# Designing a minibinder for a bacterial hemerythrin-like protein

The target is a bacterial hemerythrin-like domain-containing protein, and the sequence shown may be one domain of it. Its binding site is mostly helical and mixes small nonpolar side chains with polar and acidic ones. The binder is a 68-residue minibinder. All structures and effects described here come from computation, not from experiment.

Target sequence: MKVAGELLILTREHHSALSLANKCLNAVKANNEVEIQTLCAKISQNFKMDYSEHFDTEESTIFTFLSEKSDDLAQLCAQLTLEHQQLYKISSELANQPESLEKFGKLLKSHARLENRELFPNIDLLSAPQRRQILNSSAKHGSATIYE

Starting binder: NSGMTPAQKILSRMIDPSLNRLSPILFSLYRELRRLREEGASEDEIDMVLRMIRETQAEMRRVSALAQ

Predicted structure:
């Protein structure tokens, strides 16, 4: 799939999110209690810090910019913003509620896929200045998507 | 018409700021922004709605943190 240069950083971060989601789902499928507890501890400690810049860039740039293009995109961007907060909430609870690891993994996976498949292909609807704002905001992200 | 813009009426409903109420508010503000751009509204009107969008996103984060 061709990835616009302005989306390259966000797409790479989605790849890391999908890798993490798959680790969560595989640990649950295998009933690997040690890995489940390890993932729950690590995610509850680090997820918000690691993903806040990614979510903030999306909410301040591409979600706002694409929401103007149609009611369907406005609804999608509002849904995606809600999912950001659901991911934060579930992630924070995992150390004390490891049974939610599957819910977290499924939501993270569907969320990243929804952005890749339904949102990002609309990048060509944006102006050059808007595309530059996405690039500039994502270029400021720290190098620590620690789940790769 | 009470003298409030559609965007101001939307924001006033935030007195019950649960996530389930805030997501439809965000959607409504996105639609208002599109309507204003289609009508050629002033930069001041556009900036007001953009600020309300950012404030709504921030409120969703605050509600999410409190529910933890």
């Amino acid at each position: 799939m061709k990835v616009a240069g302005e989306l390259l950083i966000l797409t790479r971060e989605h790849h890391s999110a999908l890798s993490l989601a798959n680790k969560c789902l595989n640990a649950v499928k295998a009933n690997n209690e040690v890995e489940i507890q390890t993932l729950c501890a690590k995610i509850s400690q680090n997820f918000k810090m690691d993903y806040s810049e990614h979510f903030d860039t999306e909410e301040s740039t591409i979600f706002t910019f694409l929401s103007e293009k149609s009611d369907d995109l406005a609804q999608l961007c509002a849904q995606l913003t809600l999912e950001h907060q659901q991911l934060y909430k579930i992630s924070s609870e995992l150390a004390n509620q490891p049974e939610s690891l599957e819910k977290f993994g499924k939501l993270l996976k569907s969320h990243a896929r929804l952005e890749n498949r339904e949102l990002f292909p609309n990048i060509d609807l944006l102006s050059a200045p808007q595309r530059r704002q996405i690039l500039n905001s994502s270029a400021k992200h720290g190098s620590a998507t620690i789940y790769e | 018409n009470s003298g409030m813009t559609p965007a101001q009426k939307i924001l006033s409903r935030m007195i019950d700021p649960s996530l389930n109420r805030l997501s439809p508010i965000l959607f409504s503000l996105y639609r208002e922004l599109r309507r204003l751009r289609e009508e050629g509204a002033s930069e001041d009107e556009i900036d007001m709605v953009l600020r309300m969008i950012r404030e709504t996103q921030a409120e969703m984060r605050r509600v999410s943190a409190l529910a933890q």

The starting binder's second helix runs along the target from Gln85 and Leu82, past Ala78 and Ala74, to the acidic Asp71 and Glu68. Its third helix lies alongside, reaching target Glu59, Thr81, Leu82 and Gln85. Each trial applies edits to the best design so far, which is initially the starting binder.

## Contacts along the second and third helices

Trial 1 makes G3N and Q57R. Against the best design so far, this variant loses on predicted affinity. Binder Gly3 is a loop residue with no lasting target contact, whereas Gln57, in the third helix, rests against target Glu59 and hydrogen bonds to its backbone. Arginine might seem a good partner for glutamate, but its longer side chain may not reproduce that bond. The variant cannot be placed reliably on the target, so its contacts are unknown.

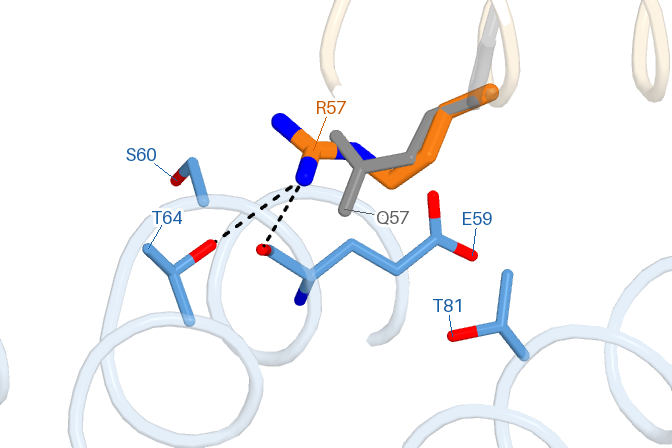
Q57R near target Glu59, Ser60, Thr64 and Thr81, with the old side chain in gray, the new one in orange and target residues in blue. The close-ups each come from a single predicted structure, whose polar contacts are dashed; the discussion ignores those that don't recur across predictions.

Trial 2 introduces M4F and Q57R, lowering the binder's predicted affinity. Binder Met4 is another loop residue without a consistent contact, and again no reliable bound arrangement emerges. Q57R is common to both losses and disturbs a hydrogen-bonding position, making it the likelier cause, though it is never tested alone.

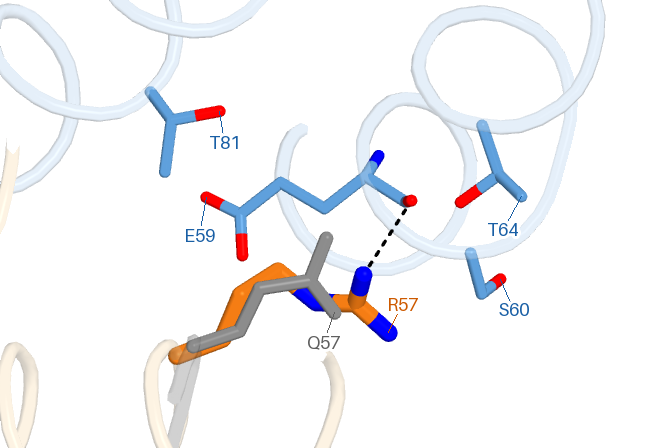
Q57R with target Glu59, Ser60, Thr64 and Thr81.

The likely effect of S23G and R61G, in trial 3, is that binding gets weaker. Binder Ser23, in the second helix, touches target Leu82, and binder Arg61, in the third, forms a salt bridge with target Glu59. Glycine removes both side chains and tends to loosen helices. Either change could explain why the variant has no well-defined placement.

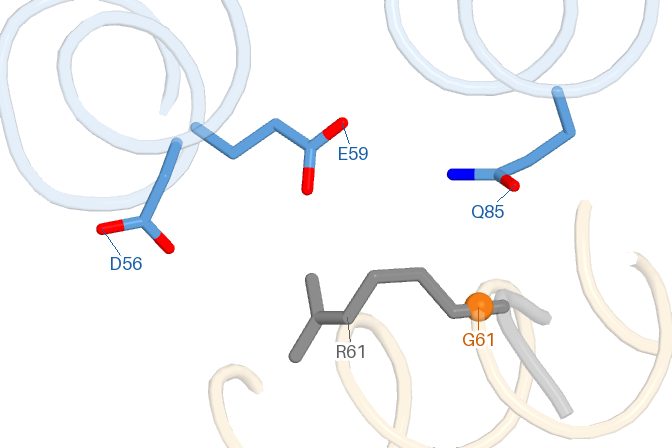
R61G with target Asp56, Glu59 and Gln85.

Trial 4 combines F27W and S64G, which are predicted to destabilize the complex. Binder Phe27, in the second helix, sits against target Ala74 and Gln75, while binder Ser64, in the third, touches target Gln85 and hydrogen bonds to its backbone. Tryptophan may be too bulky here, and glycine has no hydroxyl to offer. The bound position is too uncertain to separate these explanations.

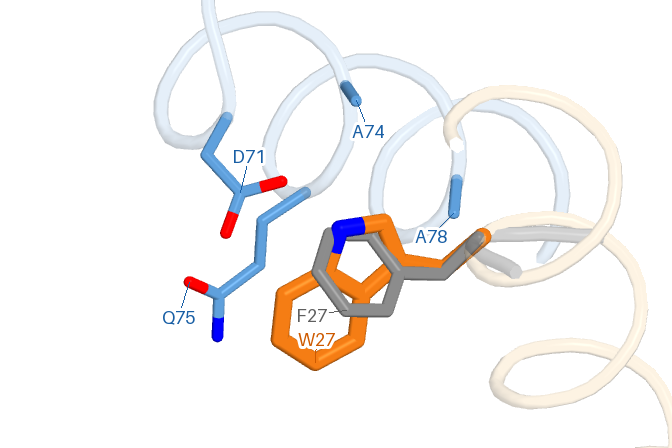
F27W with target Asp71, Ala74, Gln75 and Ala78.

Given R37Q and Q68Y in trial 5, predicted binding drops. Binder Arg37, in the second helix, lies against target Glu68 and forms a salt bridge that neutral glutamine cannot make. Binder Gln68, the last residue, touches target Ser92, where tyrosine adds a bulky ring. Lost charge is a plausible cause, but there is no dependable model of this complex. None of the edits so far is carried forward.

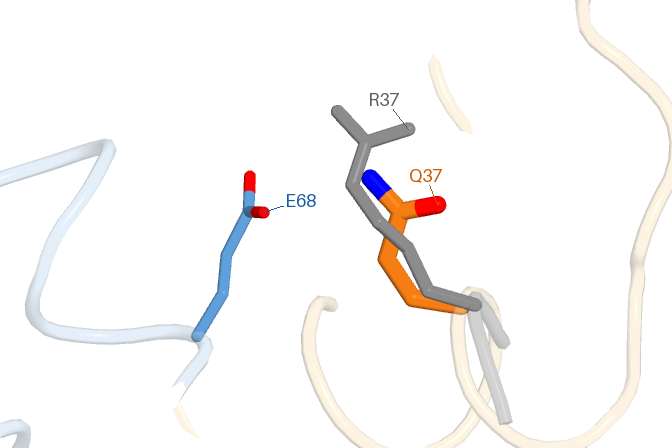
R37Q beside target Glu68.

## Around the target's alanines and Asp71

Trial 6 makes M4F and F27L. Against the best design so far, this variant wins on predicted affinity by a large margin. Binder Phe4, like the methionine, has no lasting target contact. Leu27 keeps the contacts with target Ala74 and Gln75 and adds Ala78. Elsewhere, binder Leu19 gains target Leu82, and binder Ser64 makes a new hydrogen bond with target Gln85. A smaller, branched side chain at 27 may let the helices settle closer, although an indirect contribution from M4F cannot be excluded. Both edits are carried forward.

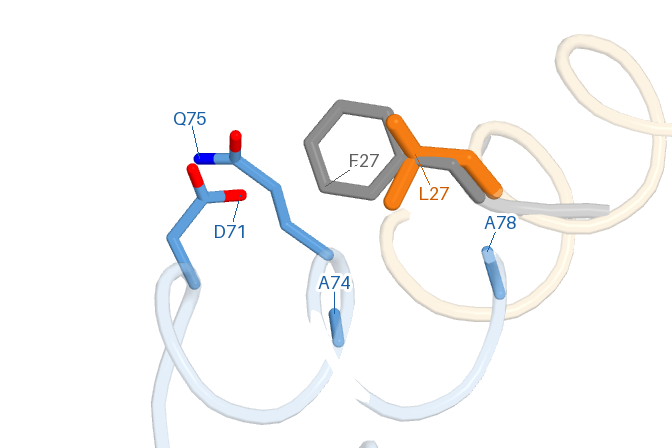
F27L with target Asp71, Ala74, Gln75 and Ala78.

Introducing S23T and Y30I in trial 7 sharply lowers predicted affinity. Binder Tyr30, in the second helix, covers target Ser67, Ala74, Cys77 and Ala78, small residues that leave room for a ring. Isoleucine probably cannot span them, and threonine at 23 may crowd target Leu82. Both new residues also branch close to the backbone, which suits helices poorly. No trustworthy placement is found.

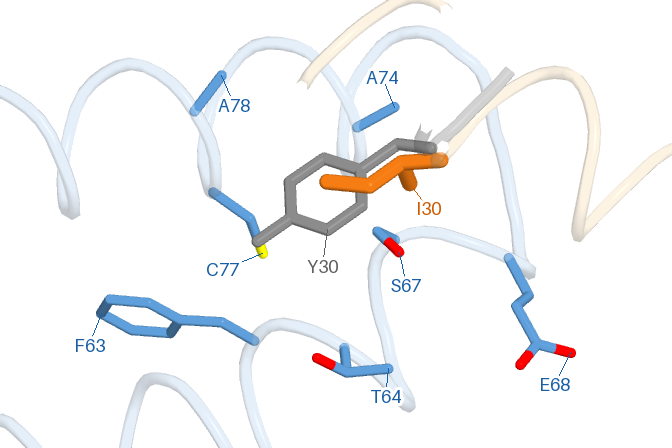
Y30I, with the variant laid onto the earlier design's pose, near target Ser67, Ala74, Cys77 and Ala78.

The likely effect of R31M and S64A, in trial 8, is that binding gets much weaker. Binder Met31 still touches target Asp71 but lacks the arginine's salt bridge. Binder Ala64 still touches target Gln85 but lacks the serine's hydrogen bond, and binder Leu19 loses target Leu82. Nonpolar contact appears to be a poor substitute for these polar interactions, though the share of each edit is unknown.

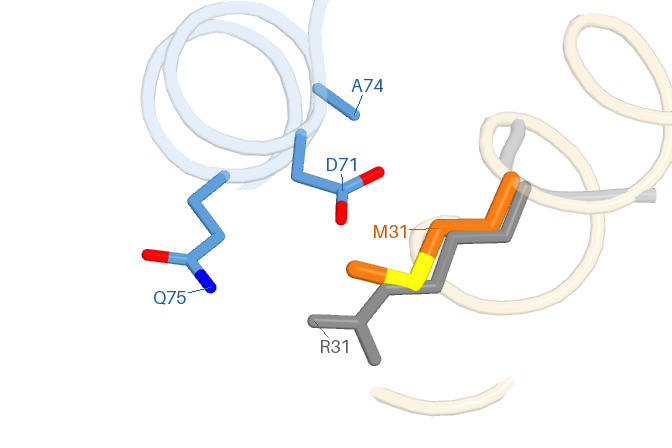
R31M with target Asp71, Ala74 and Gln75.

Trial 9 combines R34A and L50K, which are predicted to destabilize the complex greatly. Binder Arg34, in the second helix, lies against target Glu68 and Ser70, and alanine removes both its reach and its positive charge. Binder Leu50, in the third helix, only grazes target Thr64, so lysine there might act through the binder's own fold. The variant's position on the target is unresolved.

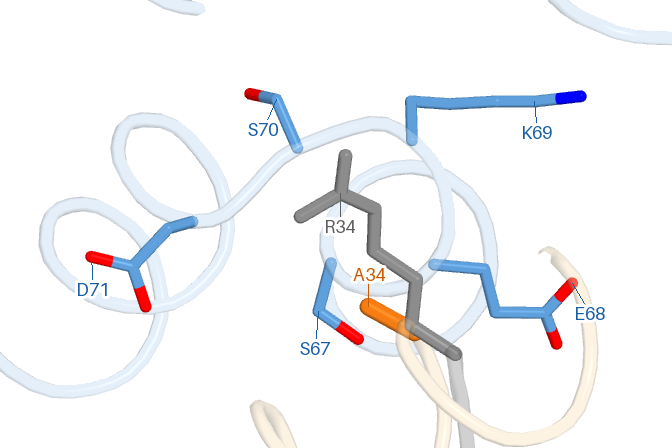
R34A with target Glu68, Ser70 and Asp71.

Given R34N and R54E in trial 10, predicted binding drops steeply, again without a clear placement. Asparagine at 34 is polar but short and neutral. Binder Arg54, in the third helix, hydrogen bonds to the backbone of target Ser60, and glutamate instead brings negative charge toward an acidic surface. Both losses involving position 34 fit a need for a long, basic side chain, but neither isolates it.

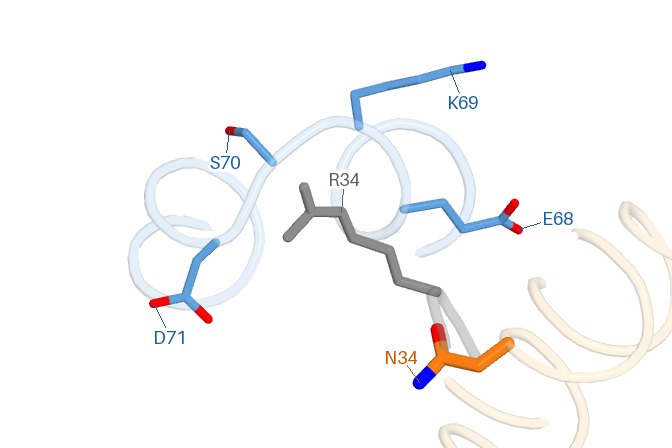
R34N, with the variant laid onto the earlier design's pose, near target Glu68, Ser70 and Asp71.

Trial 11 makes Y30D and Q57V. Against the best design so far, this variant loses heavily on predicted affinity. Aspartate puts a short, charged group where the binder's ring covered a largely nonpolar patch, and valine cannot keep the side-chain hydrogen bond to the backbone of target Glu59. With no reliable model of the complex, both remain suspects. The trial 6 design stays the best so far.

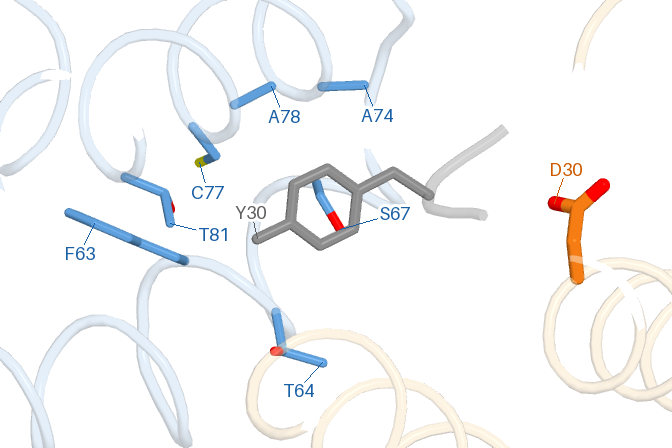
Y30D, with the variant laid onto the earlier design's pose, near target Ser67, Ala74, Cys77 and Ala78.

## Facing target Leu82 and Glu68

Introducing L19A and Q68T in trial 12 keeps predicted affinity about the same. In the second helix, binder Ala19 retains target Gln85 but gives up Leu82. Binder Thr68 just brushes target Ser92, where the glutamine now has no steady contact. These outer positions seem tolerant, and neither edit is kept.

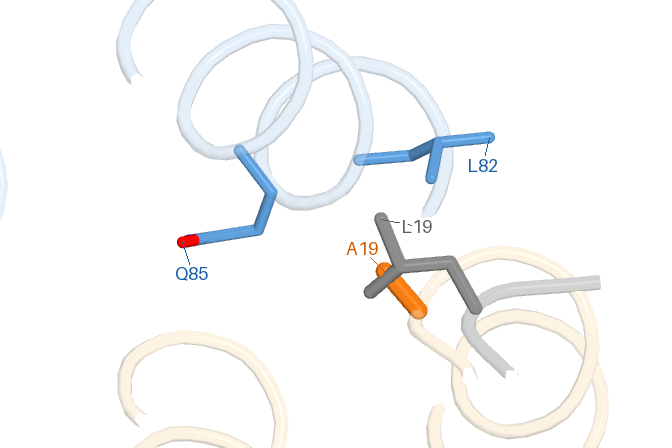
L19A with target Leu82 and Gln85.

The likely effect of S23A and L33E, in trial 13, is that binding gets much weaker. Binder Ala23 touches target Leu82 just as serine does. In the same helix, binder Leu33 rests against target Glu68, and its replacement keeps that contact while bringing two negative charges together. Repulsion is the natural inference, and both edits are dropped.

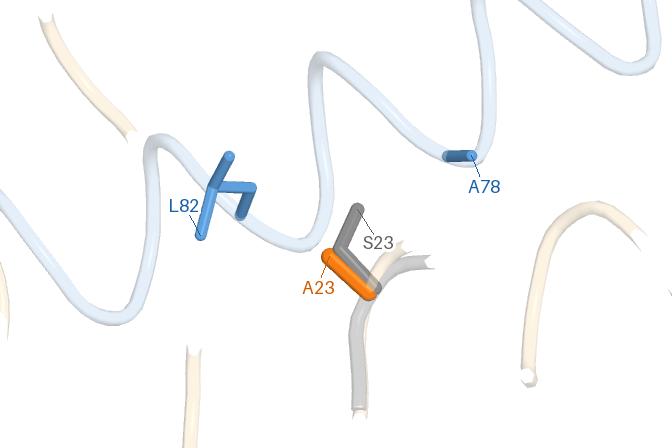
S23A with target Ala78 and Leu82.

Trial 14 combines S23A and E38Q, which are predicted to leave the stability of the complex essentially unchanged. Binder Ala23 again meets target Leu82, and position 38 has no lasting target contact with either side chain. Alanine thus appears tolerated at 23, pointing to L33E as the cause of the previous loss. Neither edit is carried forward from this trial.

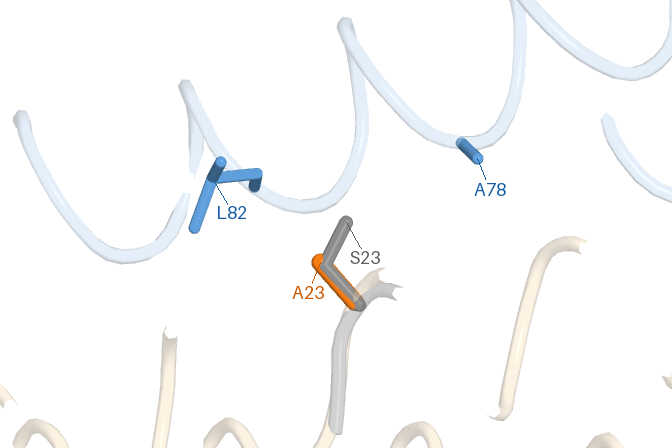
S23A beside target Ala78 and Leu82.

Given L33Y and R37K in trial 15, predicted binding rises. Binder Tyr33 keeps the contact with target Glu68 and extends to Thr64. Binder Lys37 remains against Glu68, still positive but without the arginine's salt bridge. The ring's broader coverage may outweigh that loss, though the edits are not tested separately. Both are carried forward.

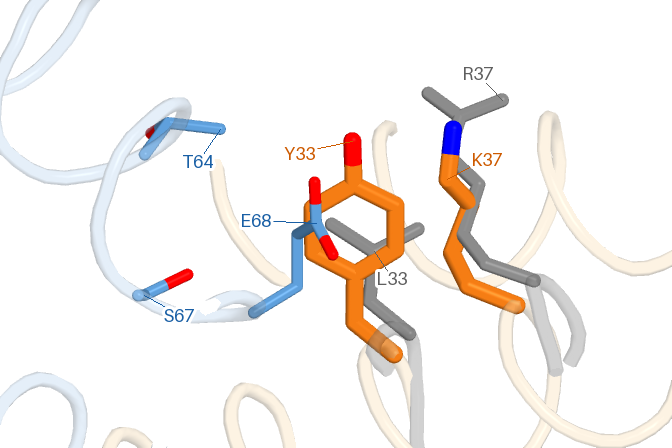
L33Y and R37K with target Thr64, Ser67 and Glu68.

Trial 16 makes S23A and P24K. Against the best design so far, this variant wins on predicted affinity. Binder Ala23 keeps target Leu82, position 24 has no steady target contact before or after, and binder Gln68 regains target Ser92. These contacts explain little. Since S23A earlier appeared in a tie, replacing proline may help by making the second helix more regular, but that is an inference. Both edits are kept.

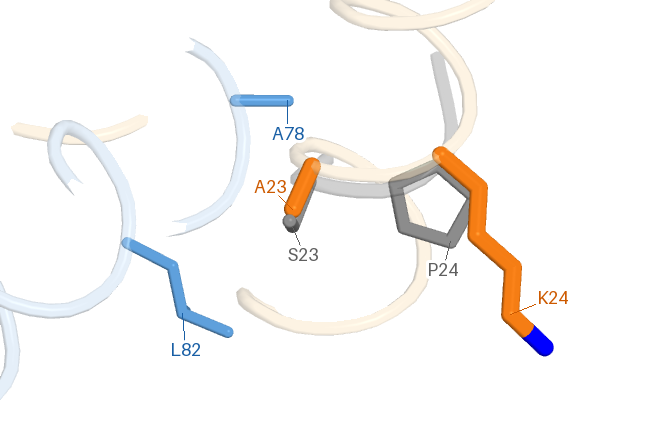
S23A and P24K with target Ala78 and Leu82.

## The whole interface

The trial 16 design is the best overall. It carries M4F, S23A, P24K, F27L, L33Y and R37K, has a confidently modelled interface, and is predicted to bind far better than the starting binder.

Final binder: NSGFTPAQKILSRMIDPSLNRLAKILLSLYREYRRLKEEGASEDEIDMVLRMIRETQAEMRRVSALAQ

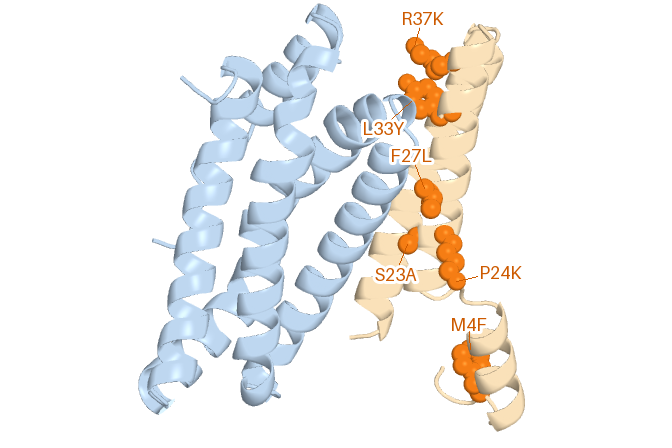
The final complex, with the target in pale blue, the binder in pale orange and side chains that differ from the start as orange spheres.

## What this target wants from a binder

The predictions favor a helix with a closely fitted nonpolar center. That means a ring at binder position 30 over target Ser67, Ala74, Cys77 and Ala78, leucine rather than a large aromatic at 27, and a small residue such as alanine at 23 against target Leu82. Binder Leu26 and Met60 also cover target Thr81, but are never varied.

Around this center, the predictions favor long, basic side chains at binder positions 31, 34 and 37 facing target Asp71 and Glu68, with an uncharged ring at 33. On the third helix they favor keeping Gln57 and Arg61 at target Glu59, Arg54 near target Ser60, and Ser64 for its hydrogen bond to target Gln85. Binder positions 19, 38 and 68 appear more forgiving.

Avoid negative charge beside target Glu68, glycine at helical contact positions, and nonpolar replacements for salt bridges or hydrogen bonds. Proline within the main binding helix may also be worth replacing. Because every trial pairs edits, each single-position preference remains an inference.